How can a small protein grip a surface where greasy side chains sit among polar groups that water already satisfies? That is the problem posed by this site on fungal U6 snRNA-associated Sm-like protein LSm8, approached here with an 89-residue minibinder. All structures and binding effects below are computed predictions, not measurements.

Target sequence: MSSLQGYIDKRVLVITADGRTILGDLKGFDQTTNVILSDSIERVYSLEEPVEEVPLGLFVVRGDNVTLVGELDGEREREMDLSTIRAEPISELKI

Starting binder, the first working design: SIEERDEFIFPMKSPKGKFVMIVPEKDSKTARKIVKLAKEYLKTKDKKIRKKIEKLAKKMIKKYAFAFAQLGAPEYEVDFEAFEKEYNQ

The predicted pose of the binder on its target:
């Protein structure tokens, strides 16, 4: 997977098919896009509460559950105030 | 190779960065259509097929609009040069 190779050892945002948002350092992947993340967290969004960040540690996302992988922009992450964010959780992603 | 996969990797780009969108063929009508068009595009390199793929990808991207905002790049497009390198080099 040459496209995912460029993300190895970078902090990435992963969106799962059931709508979870997981951040972590991409440590590995295989041909079916199973991905291994270290120092991972889940961001839980709601309309009524601040964003909750839940530590997951070393975390594997199954390939059939991986929908999007993007590199986090460190400057934007530093500027973001999670306590002010209100957003509807991402619904199940049927494409 | 693309013929052996149940998923399809779509490199995306924007002025602020890049990501990959992974489209499992078995899970939706839109995904199956995108994969079918992608296979045809790799054979023909037809620009009309590129436009169809981009239209369907844009529809999917709208469903992920909040995720793209977190990446700092609310407008993404398909990176066909990276796509061809992934599957046809």
């Amino acid at each position: 997977m040459s496209s995912l190779q460029g993300y190895i050892d970078k902090r990435v945002l992963v969106i799962t098919a059931d709508g979870r948002t997981i951040l972590g350092d991409l440590k590995g992947f295989d041909q079916t896009t199973n991905v291994i993340l270290s120092d991972s967290i889940e961001r839980v969004y709601s309309l009524e509460e601040p964003v909750e960040e839940v530590p997951l540690g070393l975390f594997v996302v199954r390939g059939d559950n991986v929908t999007l992988v993007g590199e986090l922009d460190g400057e934007r992450e530093r500027e973001m105030d999670l306590s002010t964010i209100r957003a509807e959780p991402i619904s199940e992603l049927k494409i | 190779s693309i013929e052996e996969r149940d998923e399809f990797i779509f490199p995306m780009k924007s002025p602020k960065g890049k990501f990959v969108m992974i489209v499992p063929e078995k899970d939706s009508k839109t995904a199956r259509k995108i994969v079918k068009l992608a296979k045809e595009y790799l054979k023909t390199k037809d620009k009309k097929i590129r436009k169809k793929i981009e239209k369907l990808a844009k529809k999917m991207i709208k469903k992920y609009a909040f995720a793209f905002a977190q990446l700092g790049a609310p407008e993404y497009e398909v990176d066909f040069e990276a796509f061809e390198k992934e599957y046809n080099q």

## Round 1

Should Ile9Ser + Thr30Leu + Phe66Tyr bind worse than the working design? No, it is predicted to bind about the same. The edits lie in the binder's first strand, first helix and second helix. Neither version has a reliable placement on the target, so contacts cannot be compared, and the start is retained.

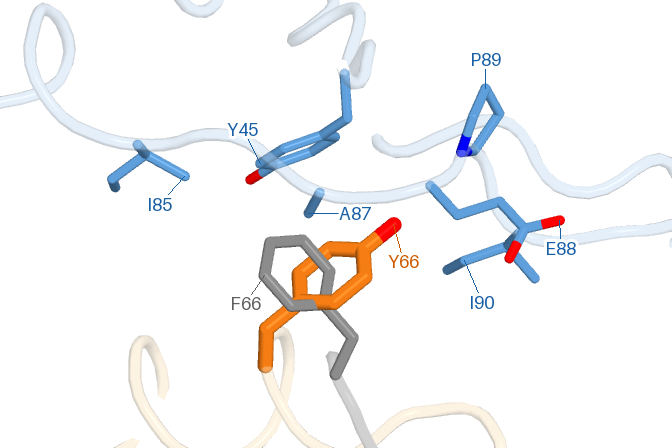
Phe66Tyr with target Tyr45, Ile85 and Ile90, showing the old side chain in gray, the new one in orange and target residues in blue. Each close-up shows one of several predicted models, with close polar atoms joined by dashes; the text follows the consensus of the predictions, so the two can differ.

## Round 2

What does Ala31Leu do to binding? The predicted effect is neutral. A larger nonpolar side chain in the first helix leaves the binder's placement uncertain, and the edit is set aside.

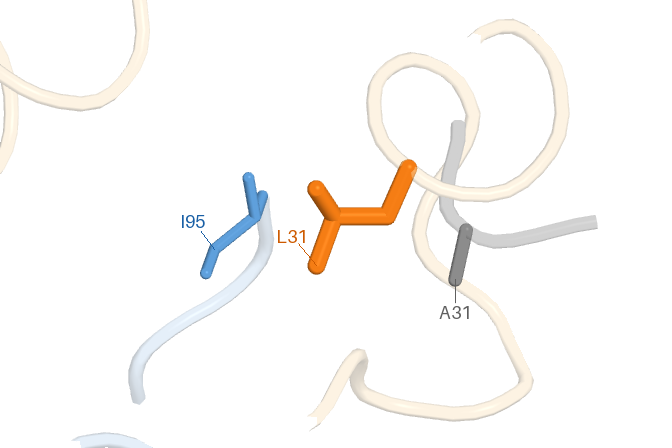
Ala31Leu with target Ile95.

## Round 3

Is binding impaired by Ser28Phe + Glu86Phe? No, the prediction is essentially unchanged. Aromatic rings replace polar groups in a binder loop and the third helix, but no dependable complex emerges. Neither edit is kept.

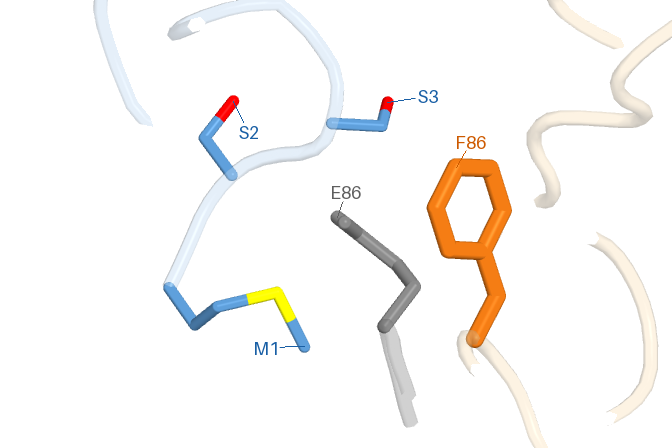
Glu86Phe with target Met1, Ser2 and Ser3.

## Round 4

Does Pro24Arg make a weaker binder? No, it is predicted to make a far stronger one, which becomes the working design. The binder now has a well-defined placement, with Arg24 in its second strand hydrogen bonding to the backbone of target Gly63 and Val66 and resting against target Asp64.

Proline lacks a backbone NH and fits poorly in many strands, whereas arginine offers hydrogen bond donors on a long, flexible arm. Both relieving the strand and adding those donors may contribute.

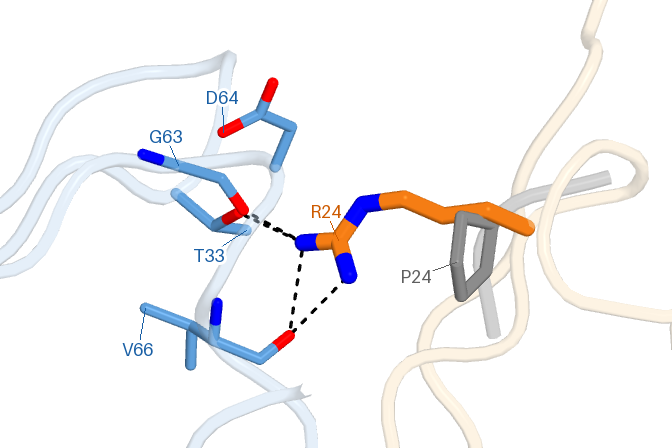
Pro24Arg with target Gly63, Asp64 and Val66.

## Round 5

Should we expect worse binding from Ser28Glu + Phe66Ile + Phe68Tyr? No, about the same is predicted, and the working design stands. Binder loop position 28 loses a glancing contact with target Ile95. In the second helix, Phe66 lies against target Tyr45, Ile85 and Ala87, while isoleucine only grazes target Glu88. Binder position 68 lets go of target Leu68.

Elsewhere, binder Lys18 gains target Tyr7 and binder Gln70 loses target Tyr45. The lost packing seems dispensable here, unless the changes offset one another.

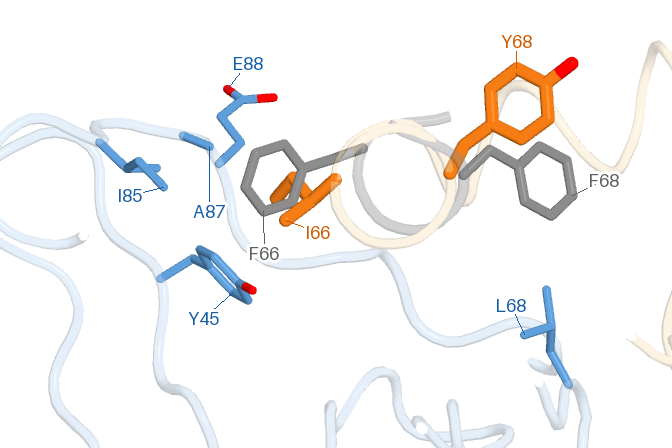
Phe66Ile + Phe68Tyr with target Tyr45, Leu68, Ile85, Ala87 and Glu88.

## Round 6

How does Lys16Glu affect binding? Predicted binding is unaltered, and the edit is left behind. This binder loop position trades a like charge near target Arg76 for a salt bridge with it. That looks helpful, but a loop's ion pair may gain little when water competes for both charges.

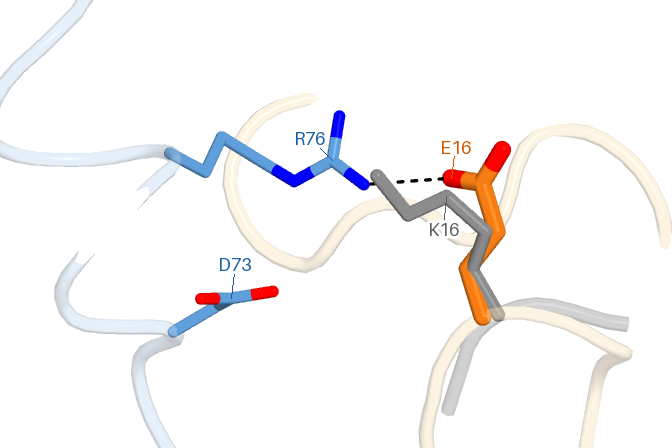
Lys16Glu with target Asp73 and Arg76.

## Round 7

Does Pro11Leu + Tyr64Arg + Leu71Met impair binding? Yes, modelled binding is impaired, so the edits are dropped. In the binder's first strand, position 11 loses a faint contact with target Ser3. In its second helix, Tyr64 covers target Ile15, Thr67 and Ile90, and arginine exchanges the threonine for target Leu93. Binder position 71 keeps target Gly70 but shifts from target Leu72 to Leu13 and Leu68.

Binder Phe19 also loses its backbone hydrogen bond to target Tyr7, and binder Val20 and Gln70 lose packing against target Val69 and Tyr45, respectively. A charge among nonpolar residues or a disturbed strand could be responsible, but no edit is isolated.

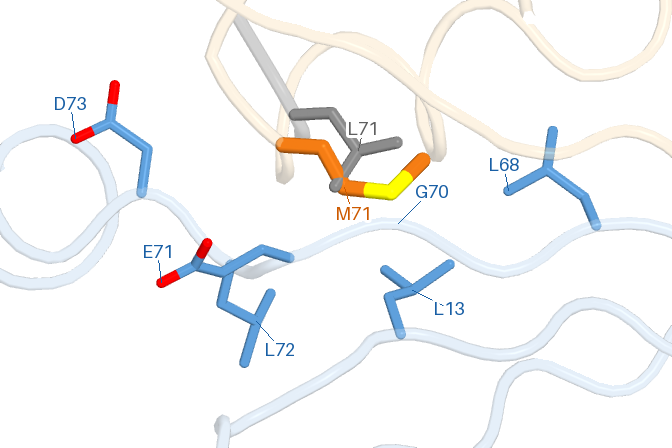
Leu71Met with target Leu13, Leu68, Gly70 and Leu72.

## Round 8

Should Lys63Arg + Ala67Leu bind worse than the working design? No, it is predicted to bind better, and both second-helix edits are carried forward. Binder Lys63 only brushes target Ile90 and Leu93, whereas arginine hydrogen bonds to the backbone and side chain of target Ser91 and lies along Leu93. Binder Ala67 reaches only target Ile15, while leucine adds target Leu13, Tyr45 and Ile90.

Packing also shifts at binder positions 64, 66 and 68. Fuller coverage of the nonpolar patch plausibly helps, though this round cannot divide the credit.

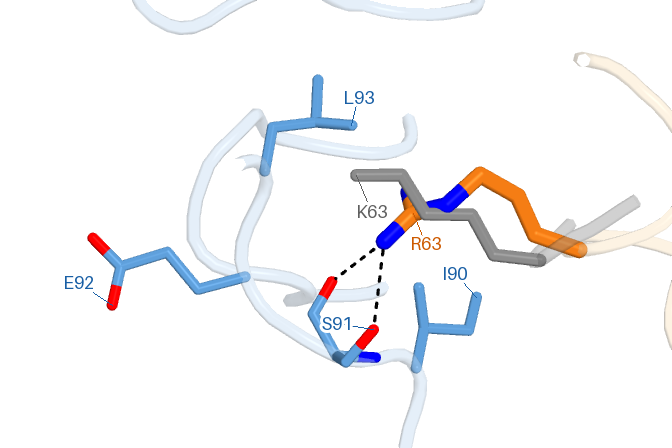
Lys63Arg with target Ile90, Ser91 and Leu93.

## Round 9

What is the effect of Ile22Gln + Arg24His + Leu71Glu? It is very unfavourable: predicted binding suffers greatly, and nothing is kept. In the binder's second strand, position 22 retains its backbone pairing with target Thr67. It gives up packing against target Val66 and Thr67 for hydrogen bonds to target Thr33 and the backbone of Gly63 and Val66.

Binder His24 still touches target Asp64 but lacks arginine's bonds to that same backbone, and glutamine apparently cannot compensate. Binder position 71 only skims the target before and after, which suggests, without proving, that the strand edits cost most.

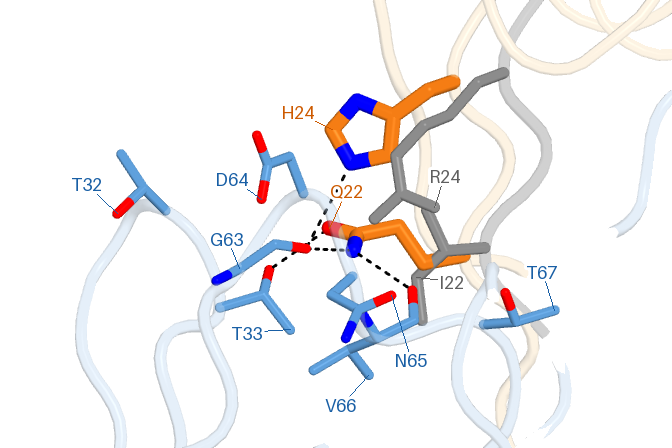
Ile22Gln + Arg24His with target Thr33, Gly63, Asp64, Val66 and Thr67.

## Round 10

Is binding impaired by Phe66Pro? Not at all; it is predicted to be enhanced, and the edit joins the working design. This second-helix position loses target Tyr45 and Ala87, keeping only Ile90. Meanwhile, binder Arg63 gains hydrogen bonds to target Thr67 and the backbone of target Thr16 and Ala17.

Proline often distorts a helix, so it may redirect the nearby arginine. The reduced packing at position 66 does not itself explain the gain.

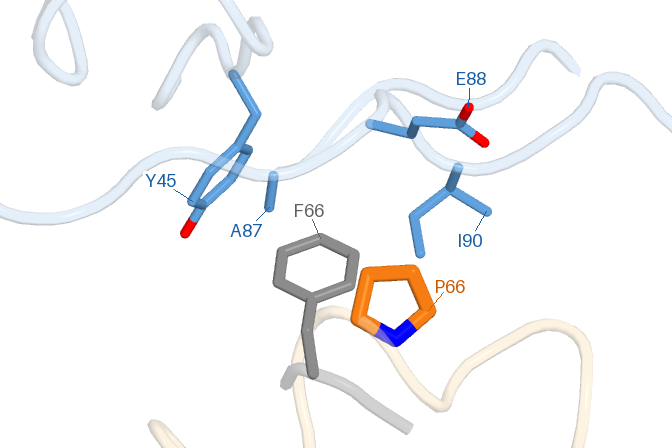
Phe66Pro with target Tyr45, Ala87 and Ile90.

## Round 11

Does Met21Phe + Pro66Phe + Phe68Leu weaken the binder? No, computed binding is in fact stronger, and this becomes the working design. In the second strand, Phe21 settles against target Thr67, which methionine hardly reaches. Binder Leu68 meets target Leu68, where phenylalanine has no lasting contact.

The restored Phe66 regains target Tyr45 and Ala87, binder Arg63 trades its recent bonds for one to target Ser91, and binder Tyr64 gains target Thr67 and Ile90. Since position 66 simply reverts, the advance over the round 8 design belongs to Met21Phe + Phe68Leu as a pair.

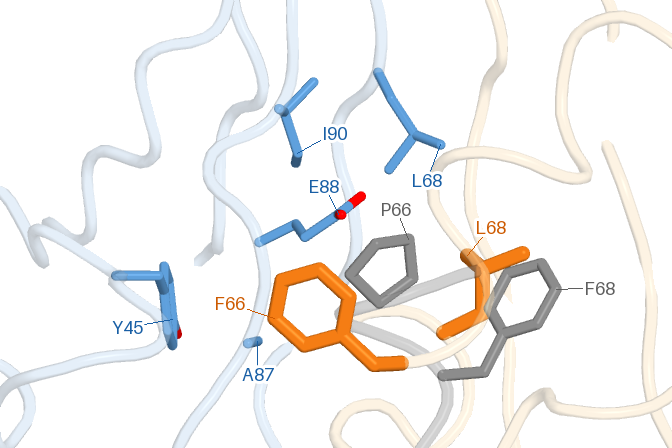
Pro66Phe + Phe68Leu with target Tyr45, Leu68, Ala87 and Ile90.

## Round 12

Should Val20Trp + Phe66Trp + Glu86Val bind worse? Yes, far worse by prediction, so it is discarded. Val20, in the binder's second strand, nestles among target Ser3, Tyr7 and Val69. Tryptophan keeps the backbone bond to Val69 but leans on target Leu4 instead, and binder Phe19 loses its backbone bond to Tyr7.

Binder Trp66 loses target Ile90. Binder Glu86 lies against target Met1 and hydrogen bonds to Ser2 and Ser3, whereas valine merely grazes Met1. Excess bulk and the lost polar bonds are both plausible causes.

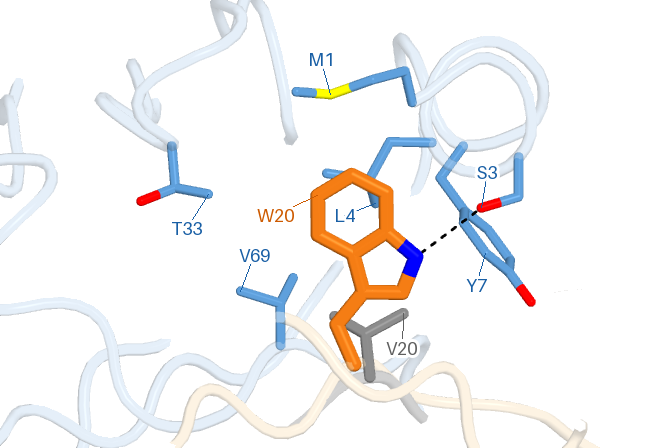
Val20Trp with target Ser3, Leu4, Tyr7 and Val69.

## Round 13

What does Arg63Met do to binding? The computed effect is neutral, and arginine stays. Methionine exchanges the hydrogen bonds to target Ser91 for packing against target Leu93. Binder Lys18 gains a salt bridge with target Glu71, while binder Ile9 leaves target Thr33. The arginine's bonds therefore seem replaceable.

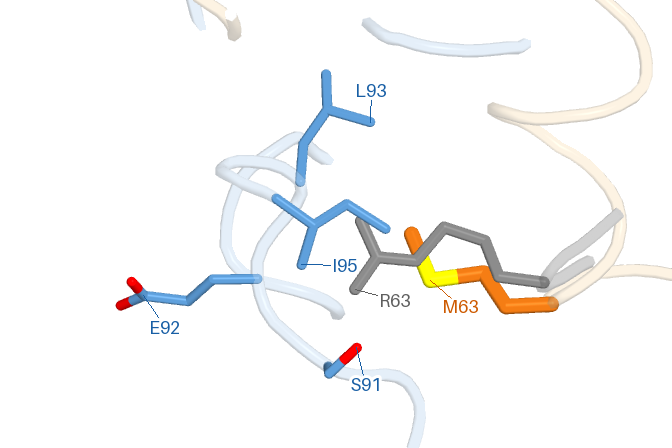
Arg63Met with target Ser91 and Leu93.

## Round 14

Does Phe19Asp impair binding? Yes, predicted binding is severely impaired, and the edit is rejected. This second-strand position keeps its backbone bond to target Tyr7 and even adds a side-chain bond to it, but swaps packing against target Leu68 for Gly70.

Binder Lys18 and Val20 lose their packing with target Tyr7, and binder Asp27 leaves target Leu93, although new polar contacts appear elsewhere. These probably cannot repay the cost of removing a ring and putting a charge beside a nonpolar surface.

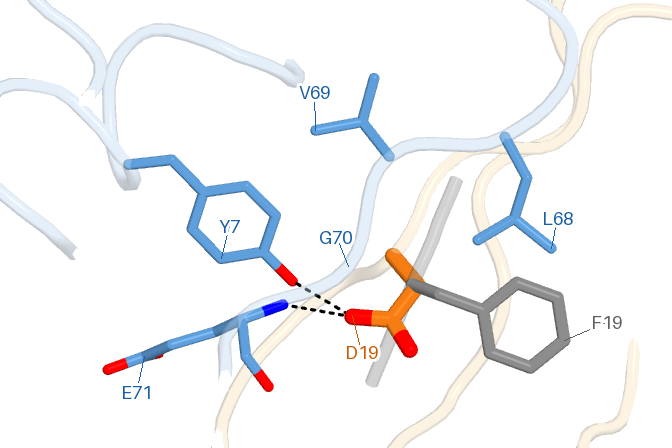
Phe19Asp with target Tyr7, Leu68 and Gly70.

## Round 15

Does Leu67Gly make a weaker binder? Yes, a weaker one is predicted, so leucine stays. It spans target Ile15, Thr21, Tyr45 and Ile90, while glycine scarcely reaches target Leu13 and Ile15. Neighbouring binder residues find other contacts, but glycine likely leaves a gap and may also loosen the second helix.

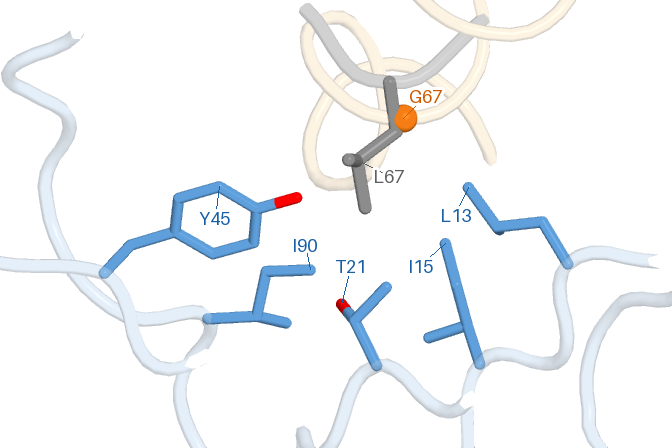
Leu67Gly with target Leu13, Ile15, Thr21, Tyr45 and Ile90.

## Round 16

Should Ile9Gln + Phe66Tyr bind worse than the working design? No, it is expected to bind about the same, and neither edit is adopted. Binder position 9 moves from target Thr33 to Met1. Binder Tyr66 keeps target Tyr45 and Ala87 and exchanges Ile90 for Ile85. Binder Val20 loses packing with target Val69, and binder Glu86 a bond to target Ser3, with no evident net cost.

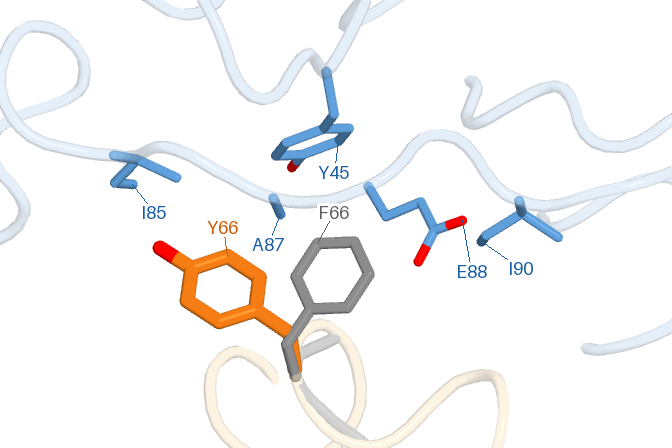
Phe66Tyr with target Tyr45, Ile85, Ala87 and Ile90.

## The resulting design

Which design ranks highest? The round 11 design does, with predicted binding far better than the start and a confidently modelled interface. It differs from the start by Met21Phe + Pro24Arg + Lys63Arg + Ala67Leu + Phe68Leu.

Its sequence: SIEERDEFIFPMKSPKGKFVFIVREKDSKTARKIVKLAKEYLKTKDKKIRKKIEKLAKKMIKRYAFLLAQLGAPEYEVDFEAFEKEYNQ

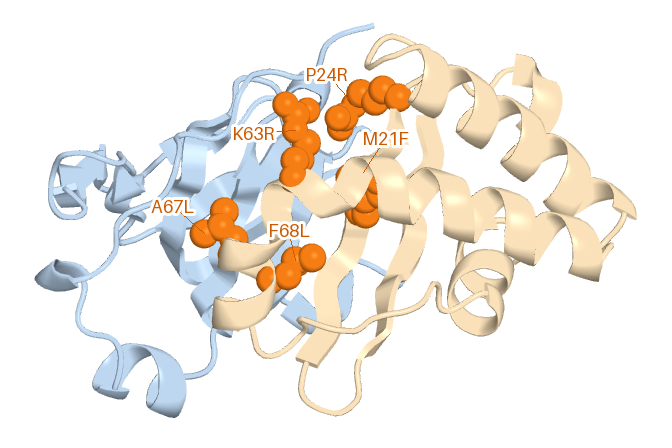
The whole final complex, with the target pale blue, the binder pale orange and side chains that differ from the start as orange spheres.

What does this target want from a binder? The predictions favor a strand whose positions 20 and 22 pair backbone to backbone with target Val69 and Thr67. Along it, the clearest preferences are arginine at 24, reaching the backbone of target Gly63 and Val66, and phenylalanine at 19, covering target Leu68. Binder Val20, Phe21 and Ile22 are supported only by combined edits, as is Glu86 at the target's amino terminus.

On the binder's second helix, the predictions favor leucine at 67 against target Ile15, Tyr45 and Ile90, with less direct support for Tyr64 and Leu68 beside it. Binder positions 63 and 66 accept quite different side chains. The predictions argue against proline at 24, aspartate at 19 and glycine at 67, and more tentatively against bulk at 20, polarity at 22 and charge at 64. They give little reason to trade the strand's nonpolar packing for extra hydrogen bonds.